# Mutating a minibinder against endoribonuclease YbeY

The target is the bacterial endoribonuclease YbeY.

Target sequence: MKLELDINADSRYSFDRKRVRAALEKVLLEQGMKEGKIKISLSVVGERKIKELEKKFFGRDEVTDVLSFPMQEGEVVPEDEDGINLGDIVICYPQAKRQAMQWNKLLDEEIEFLASHGLLHLLGIHHE

Starting binder sequence: SKEEKEKLLELLSKLDDIHHEFAIEVARLGGKKLSKKEKKQLIKIFDLIQEAIHKVEEEIEKQ

Predicted starting complex, target first:
């Protein structure tokens, strides 16, 4: 399996990208995606941007920690020869910092957790 | 103006630095060094800094 991870983050939102990549690869393997090319877009944004996205796409005027946008929702997408585009994960950096404080975690641990959670959502896996 | 925007961006950078270091230090202290009450108060201060950051961001957008 080859993960093609496109990361978009303002310079204000620094984090350990290698840890995030490794966490996402682990989730993909655990979910049985062991072969082929997989594409994921990860964006790390501020509170204002994620609140805007939440309102625009889900009708809520709230800050949230992570949003997921599956690519396979009825759009015509040009297929790569051997790859699957799972969609987009959007993480709110200030909310990740707040949650890291709340639970006495390293920020990078919290970002890994949120990225992994977002990927499960892209795969259609609901947590209970 | 352009000069006002540059000053606001510098202020934003300083606020971001303080905001980040605040979160790191509070998480490092954890429950062993901070009471529940102390931690709640520090999180409120963190949220006030975040609100200040938003106000600076909004002002930058007006430039």
């Amino acid at each position: 399996m080859k993960l093609e991870l496109d990361i978009n983050a303002d310079s204000r939102y620094s984090f350990d990208r290698k840890r995030v990549r490794a966490a996402l690869e682990k989730v993909l393997l655990e979910q049985g995606m062991k072969e082929g090319k997989i594409k994921i877009s990860l964006s790390v944004v501020g509170e204002r941007k994620i609140k805007e996205l939440e309102k625009k796409f889900f009708g809520r005027d709230e800050v949230t920690d992570v949003l997921s946008f599956p690519m396979q929702e009825g759009e015509v997408v040009p297929e790569d020869e051997d790859g699957i585009n799972l969609g987009d994960i959007v993480i709110c950096y200030p909310q990740a910092k707040r949650q890291a404080m709340q639970w006495n975690k390293l920020l990078d641990e919290e970002i890994e957790f949120l990225a992994s959670h977002g990927l499960l959502h892209l795969l259609g896996i609901h947590h209970e | 103006s352009k000069e006002e925007k540059e000053k606001l961006l510098e202020l934003l950078s300083k606020l971001d630095d303080i905001h980040h270091e605040f979160a790191i230090e509070v998480a490092r202290l954890g429950g062993k060094k901070l009471s529940k009450k102390e931690k709640k108060q520090l999180i409120k201060i963190f949220d006030l800094i975040q609100e200040a950051i938003h106000k600076v961001e909004e002002e930058i957008e007006k430039q």

All structures and changes in binding described here are computed predictions, not measurements.

## Trial 1: Position 12

The first mutation puts phenylalanine in place of Leu12, which lies in the binder's first helix and rests against target Arg12. The resulting complex is predicted to be far looser than with the starting design, our initial baseline. The variant has no reliable docked position, so its contacts are unknown. The ring may be too bulky for this site.

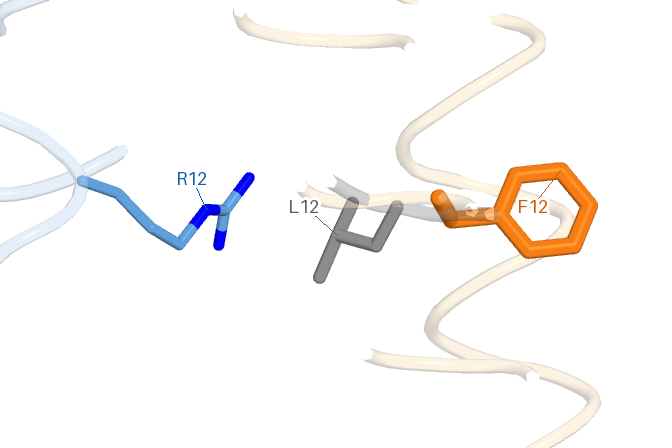
Phenylalanine (orange) in place of Leu12 (gray) near target Arg12 (blue), overlaid on the baseline pose. The close-ups each come from a single predicted structure, whose polar contacts are dashed; the text goes by what most predictions agree on, which may be fewer bonds.

## Trial 2: Position 26

The binder takes glutamate in place of Val26, a first-helix residue that packs against target Met101. Predicted binding suffers. Glutamate only grazes target Met101 and Asn104, and binder Lys39 loses its hydrogen bond to the Met101 backbone. A carboxylate is probably a poor partner for the nonpolar methionine.

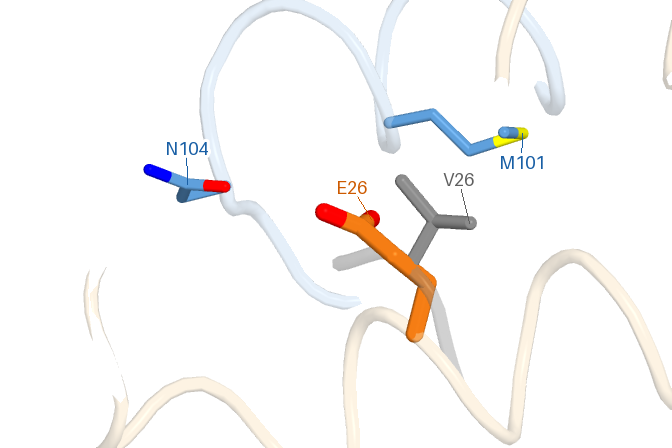
Glutamate in place of Val26, with target Met101 and Asn104.

## Trial 3: Position 46

In the binder's second helix, glutamine goes in place of Phe46, whose ring lies against target Lys97, Arg98 and Met101. The computed effect on binding is unfavorable. Glutamine keeps only the Met101 contact, although binder His19 and His20 now pack against Lys97. The ring likely covers the hydrocarbon stems of lysine and arginine better than a smaller, polar group can.

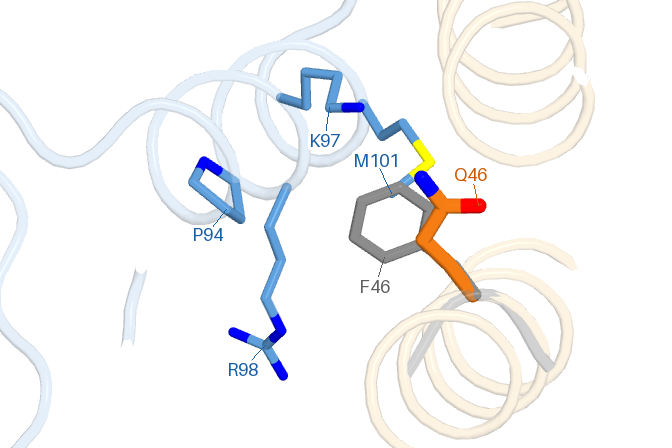
Glutamine in place of Phe46, with target Pro94, Lys97, Arg98 and Met101.

## Trial 4: Position 23

Next comes isoleucine in place of Ala23, a first-helix residue tucked against target Lys97 and Met101. The complex is expected to be much looser than with the baseline. No dependable binding arrangement emerges, possibly because a space that suits a methyl group cannot hold a branched side chain.

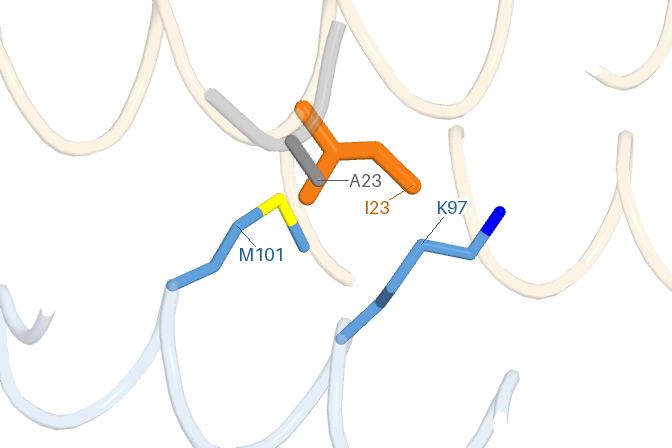
Isoleucine in place of Ala23, overlaid on the baseline pose with target Lys97 and Met101.

## Trial 5: Position 47

This trial puts asparagine in place of Asp47, which forms a salt bridge from the second helix to target Arg98. Modelled binding suffers badly, and the binder's placement becomes uncertain. Asparagine preserves the size of aspartate but removes its charge, suggesting that the charge is what matters.

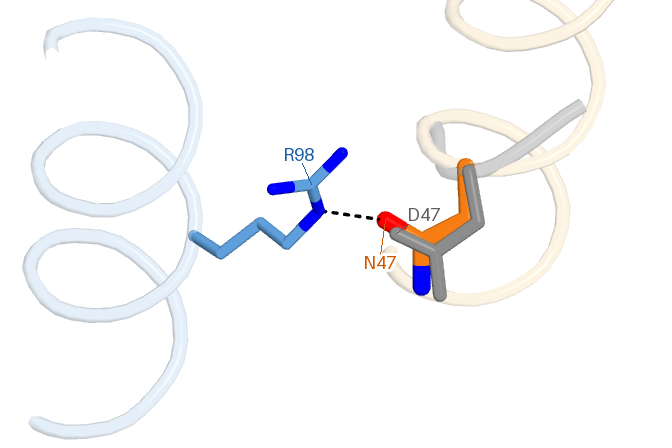
Asparagine in place of Asp47, with target Arg98.

## Trial 6: Position 22

The first helix receives leucine in place of Phe22, which only brushes target Met101. The predicted effect on binding is favorable, and this variant becomes the baseline. Leu22 makes no consistent contact with the target, so contacts do not explain the gain. A smaller side chain with a strong helical preference might help the binder settle into shape.

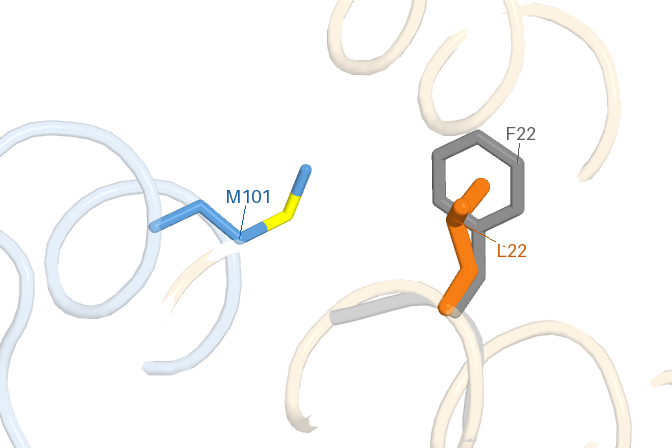
Leucine in place of Phe22, with target Met101.

## Trial 7: Position 19

With Leu22 retained, glutamine goes in place of His19, a first-helix residue hydrogen-bonded to target Lys97. The complex is predicted to be tighter, and the baseline now carries both Leu22 and Gln19.

Gln19 scarcely reaches Lys97. Instead, binder His20 hydrogen-bonds to that lysine and packs against it. Binder Phe46 gains contact with target Pro94, while binder Lys39 stops packing against target Gln102. The benefit seems to come from other residues fitting better.

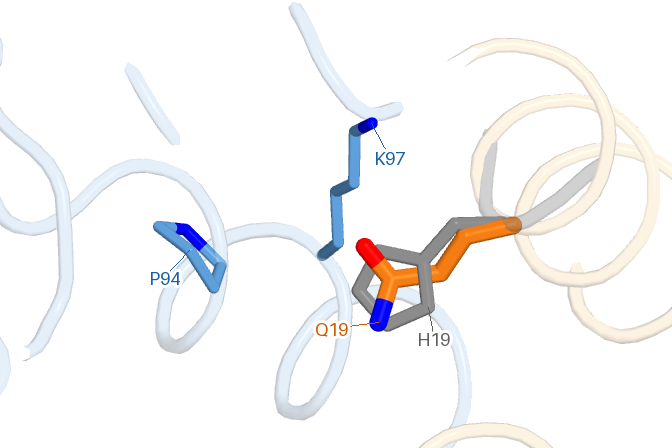
Glutamine in place of His19, with target Pro94 and Lys97.

## Trial 8: Position 19

The same position now takes leucine in place of Gln19, which has only marginal contact with target Lys97. Predicted binding falls sharply, and the variant cannot be placed with confidence. Histidine and glutamine are both polar, so this site near a charged lysine may need a polar group even without a direct bond.

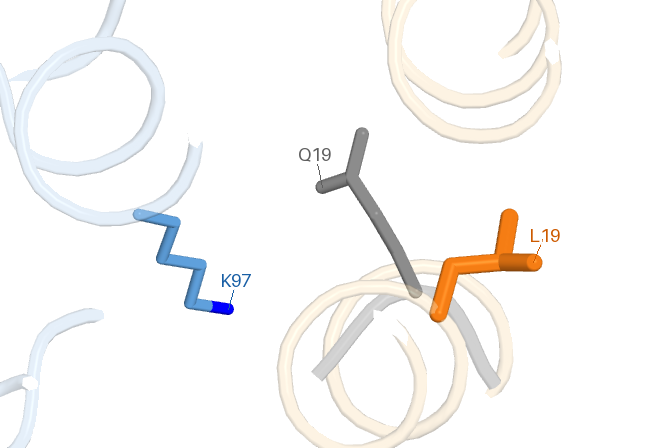
Leucine in place of Gln19, overlaid on the baseline pose with target Lys97.

## Trial 9: Position 46

Here the mutation is aspartate in place of Phe46, which now touches target Pro94, Lys97, Arg98 and Met101. The computed effect on binding is strongly unfavorable, with no well-defined complex. Although the target patch is positively charged, a short acid apparently cannot replace the broad nonpolar surface of the ring.

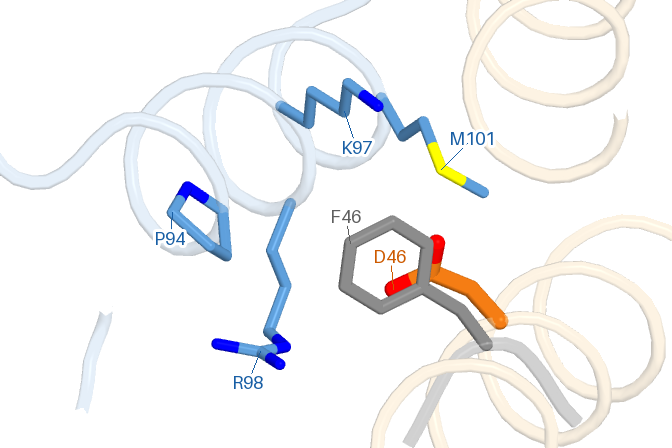
Aspartate in place of Phe46, with target Pro94, Lys97, Arg98 and Met101.

## Trial 10: Position 46

Methionine goes in place of Phe46, the ring that spans target Pro94, Lys97, Arg98 and Met101. The modelled complex is far looser than with the baseline.

Methionine reaches Lys97 and Met101 but misses Pro94 and Arg98. Binder Gln19 gains a hydrogen bond to Lys97, while binder His20 and Ala23 lose their contacts with it. Nonpolar character alone seems insufficient, and the ring's flat shape may also help position its neighbors.

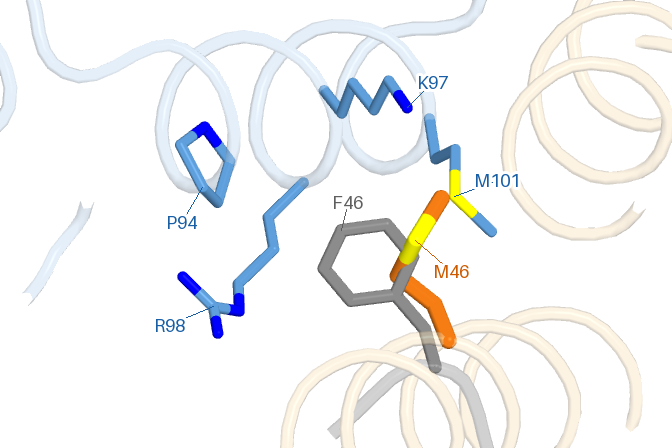
Methionine in place of Phe46, with target Pro94, Lys97, Arg98 and Met101.

## Trial 11: Position 26

The binder takes leucine in place of Val26, which sits against target Met101. Expected binding suffers greatly. Leucine still touches Met101, and binder Lys39 regains its packing against target Gln102. However, binder Ala23 parts from target Lys97, and binder Phe46 from target Pro94. The longer side chain may push the binder out of its close fit.

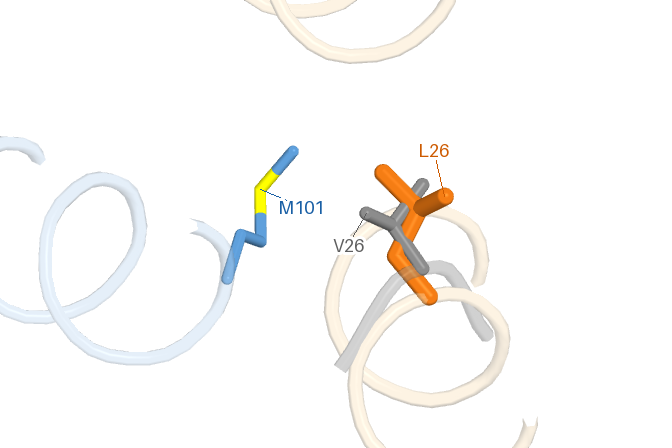
Leucine in place of Val26, with target Met101.

## Trial 12: Position 57

This trial puts arginine in place of Glu57, a second-helix residue that forms salt bridges with target Arg12 and Arg48 and packs against the latter. The predicted effect on binding is highly unfavorable, and no trustworthy pose results. Reversing the charge probably turns attraction into repulsion.

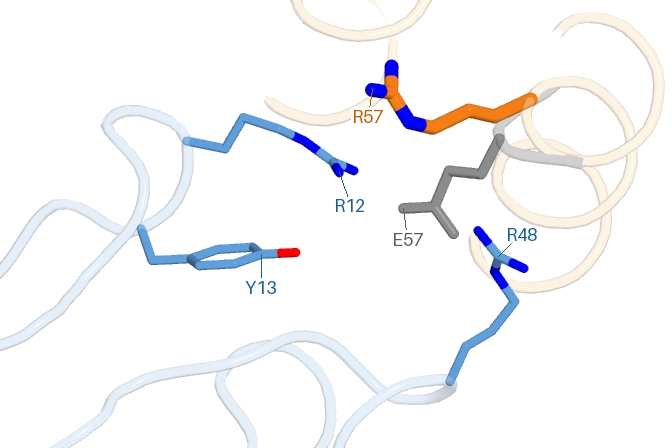
Arginine in place of Glu57, overlaid on the baseline pose with target Arg12, Tyr13 and Arg48.

## Trial 13: Position 46

Isoleucine goes in place of Phe46, the binder's contact with target Pro94, Lys97, Arg98 and Met101. The complex is computed to be much looser than with the baseline, and its geometry is uncertain. Isoleucine branches close to the backbone and probably lacks the reach and flat face needed to cover this patch.

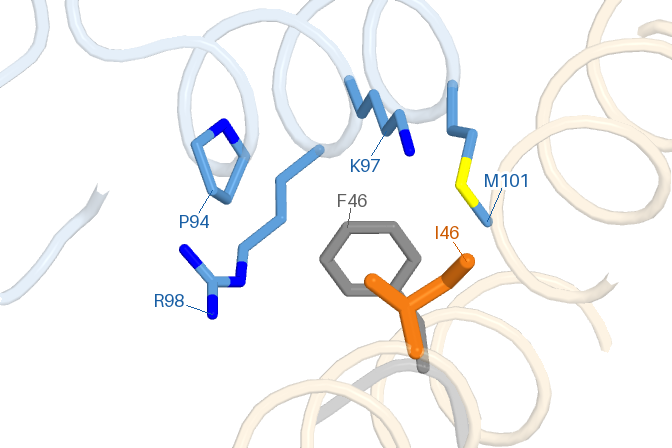
Isoleucine in place of Phe46, with target Pro94, Lys97, Arg98 and Met101.

## Trial 14: Position 26

Next comes lysine in place of Val26, a packing partner of target Met101. Predicted binding drops steeply.

Lysine keeps that packing and adds hydrogen bonds to the Met101 backbone and to target Asn104. Binder Leu22 also meets Met101. Yet binder His20 and Ala23 both lose their contacts with target Lys97, so the new bonds may come at the expense of a more valuable fit nearby.

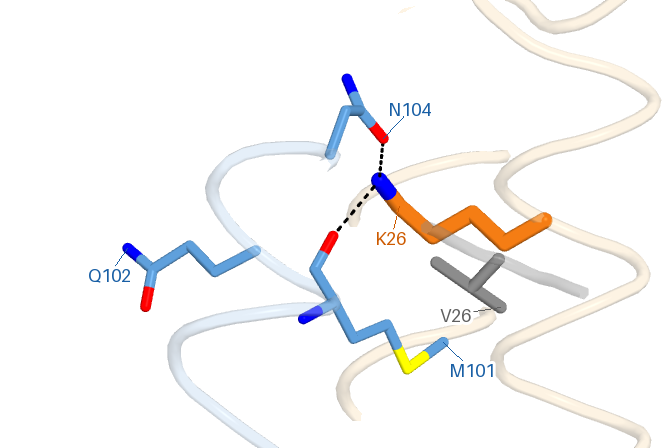
Lysine in place of Val26, with target Met101, Gln102 and Asn104.

## Trial 15: Position 57

The second helix receives tryptophan in place of Glu57, the acid paired with target Arg12 and Arg48. The modelled effect on binding is very unfavorable, and the binder finds no convincing position. Aromatic rings can stack on arginine, but here a bulky neutral group appears to be no substitute for a negative charge.

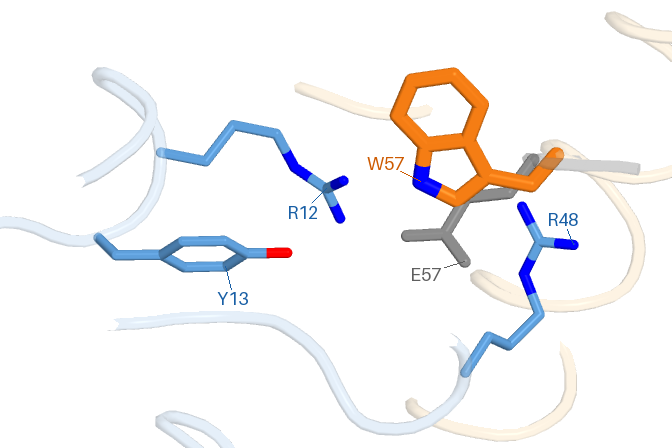
Tryptophan in place of Glu57, overlaid on the baseline pose with target Arg12, Tyr13 and Arg48.

## Trial 16: Position 20

Glutamate goes in place of His20, the first-helix residue that packs against and hydrogen-bonds to target Lys97. The complex is predicted to be far looser than with the baseline.

Despite its complementary charge, glutamate hardly contacts Lys97. Binder Glu57 loses its salt bridge and packing with target Arg48, and binder Phe46 leaves target Pro94, although binder Lys39 again packs against target Gln102. Histidine may therefore help hold the whole binder in alignment.

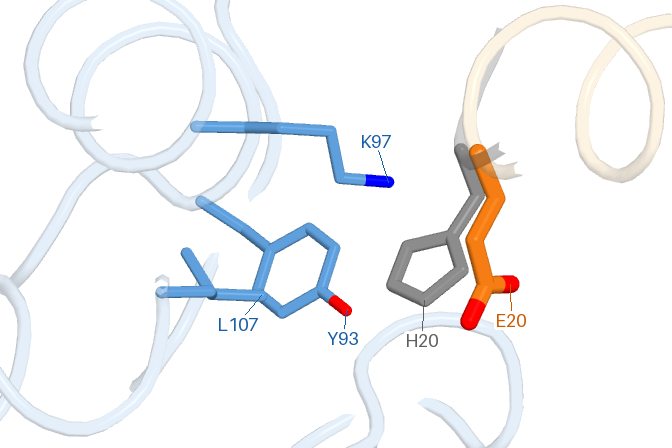
Glutamate in place of His20, with target Tyr93, Lys97 and Leu107.

## The resulting design

The best design is that of trial 7, with glutamine in place of His19 and leucine in place of Phe22. It is predicted to bind far better than the starting design, and its interface is modelled with confidence.

Final binder sequence: SKEEKEKLLELLSKLDDIQHELAIEVARLGGKKLSKKEKKQLIKIFDLIQEAIHKVEEEIEKQ

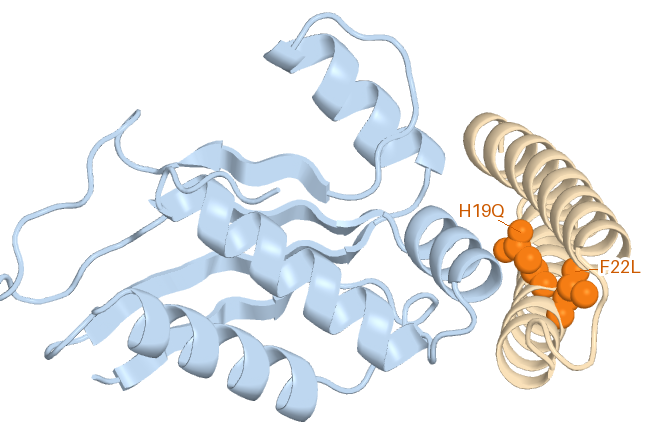
The final complex, with the target in pale blue, the binder in pale orange and the mutated side chains as orange spheres.

## What YbeY wants from a binder

The predictions favor close packing on the target helix that carries Pro94, Lys97, Arg98 and Met101. The binder's aromatic Phe46 covers this patch better than any replacement tried. Around it, the preferred binder residues are a tiny Ala23, a compact nonpolar Val26 and a His20 that engages Lys97. Polar Gln19 and nonpolar Leu22 appear to help indirectly.

They also favor acids opposite the target's arginines: binder Asp47 for Arg98, and binder Glu57 for Arg12 and Arg48. Beside target Arg12, binder Leu12 is preferred to phenylalanine. The binder's Asp16 and Glu61 add salt bridges, Lys39 and His54 add hydrogen bonds, and Ile43 and Gln50 add packing, although no trial tests these positions.

The predictions argue against enlarging binder positions 12, 23 or 26, removing the ring at 46, giving up the negative charge at 47 or 57, or placing leucine at 19. Nor does a nearby positive charge always call for an acid: at binder positions 20 and 46, the predictions favor rings that pack against the target.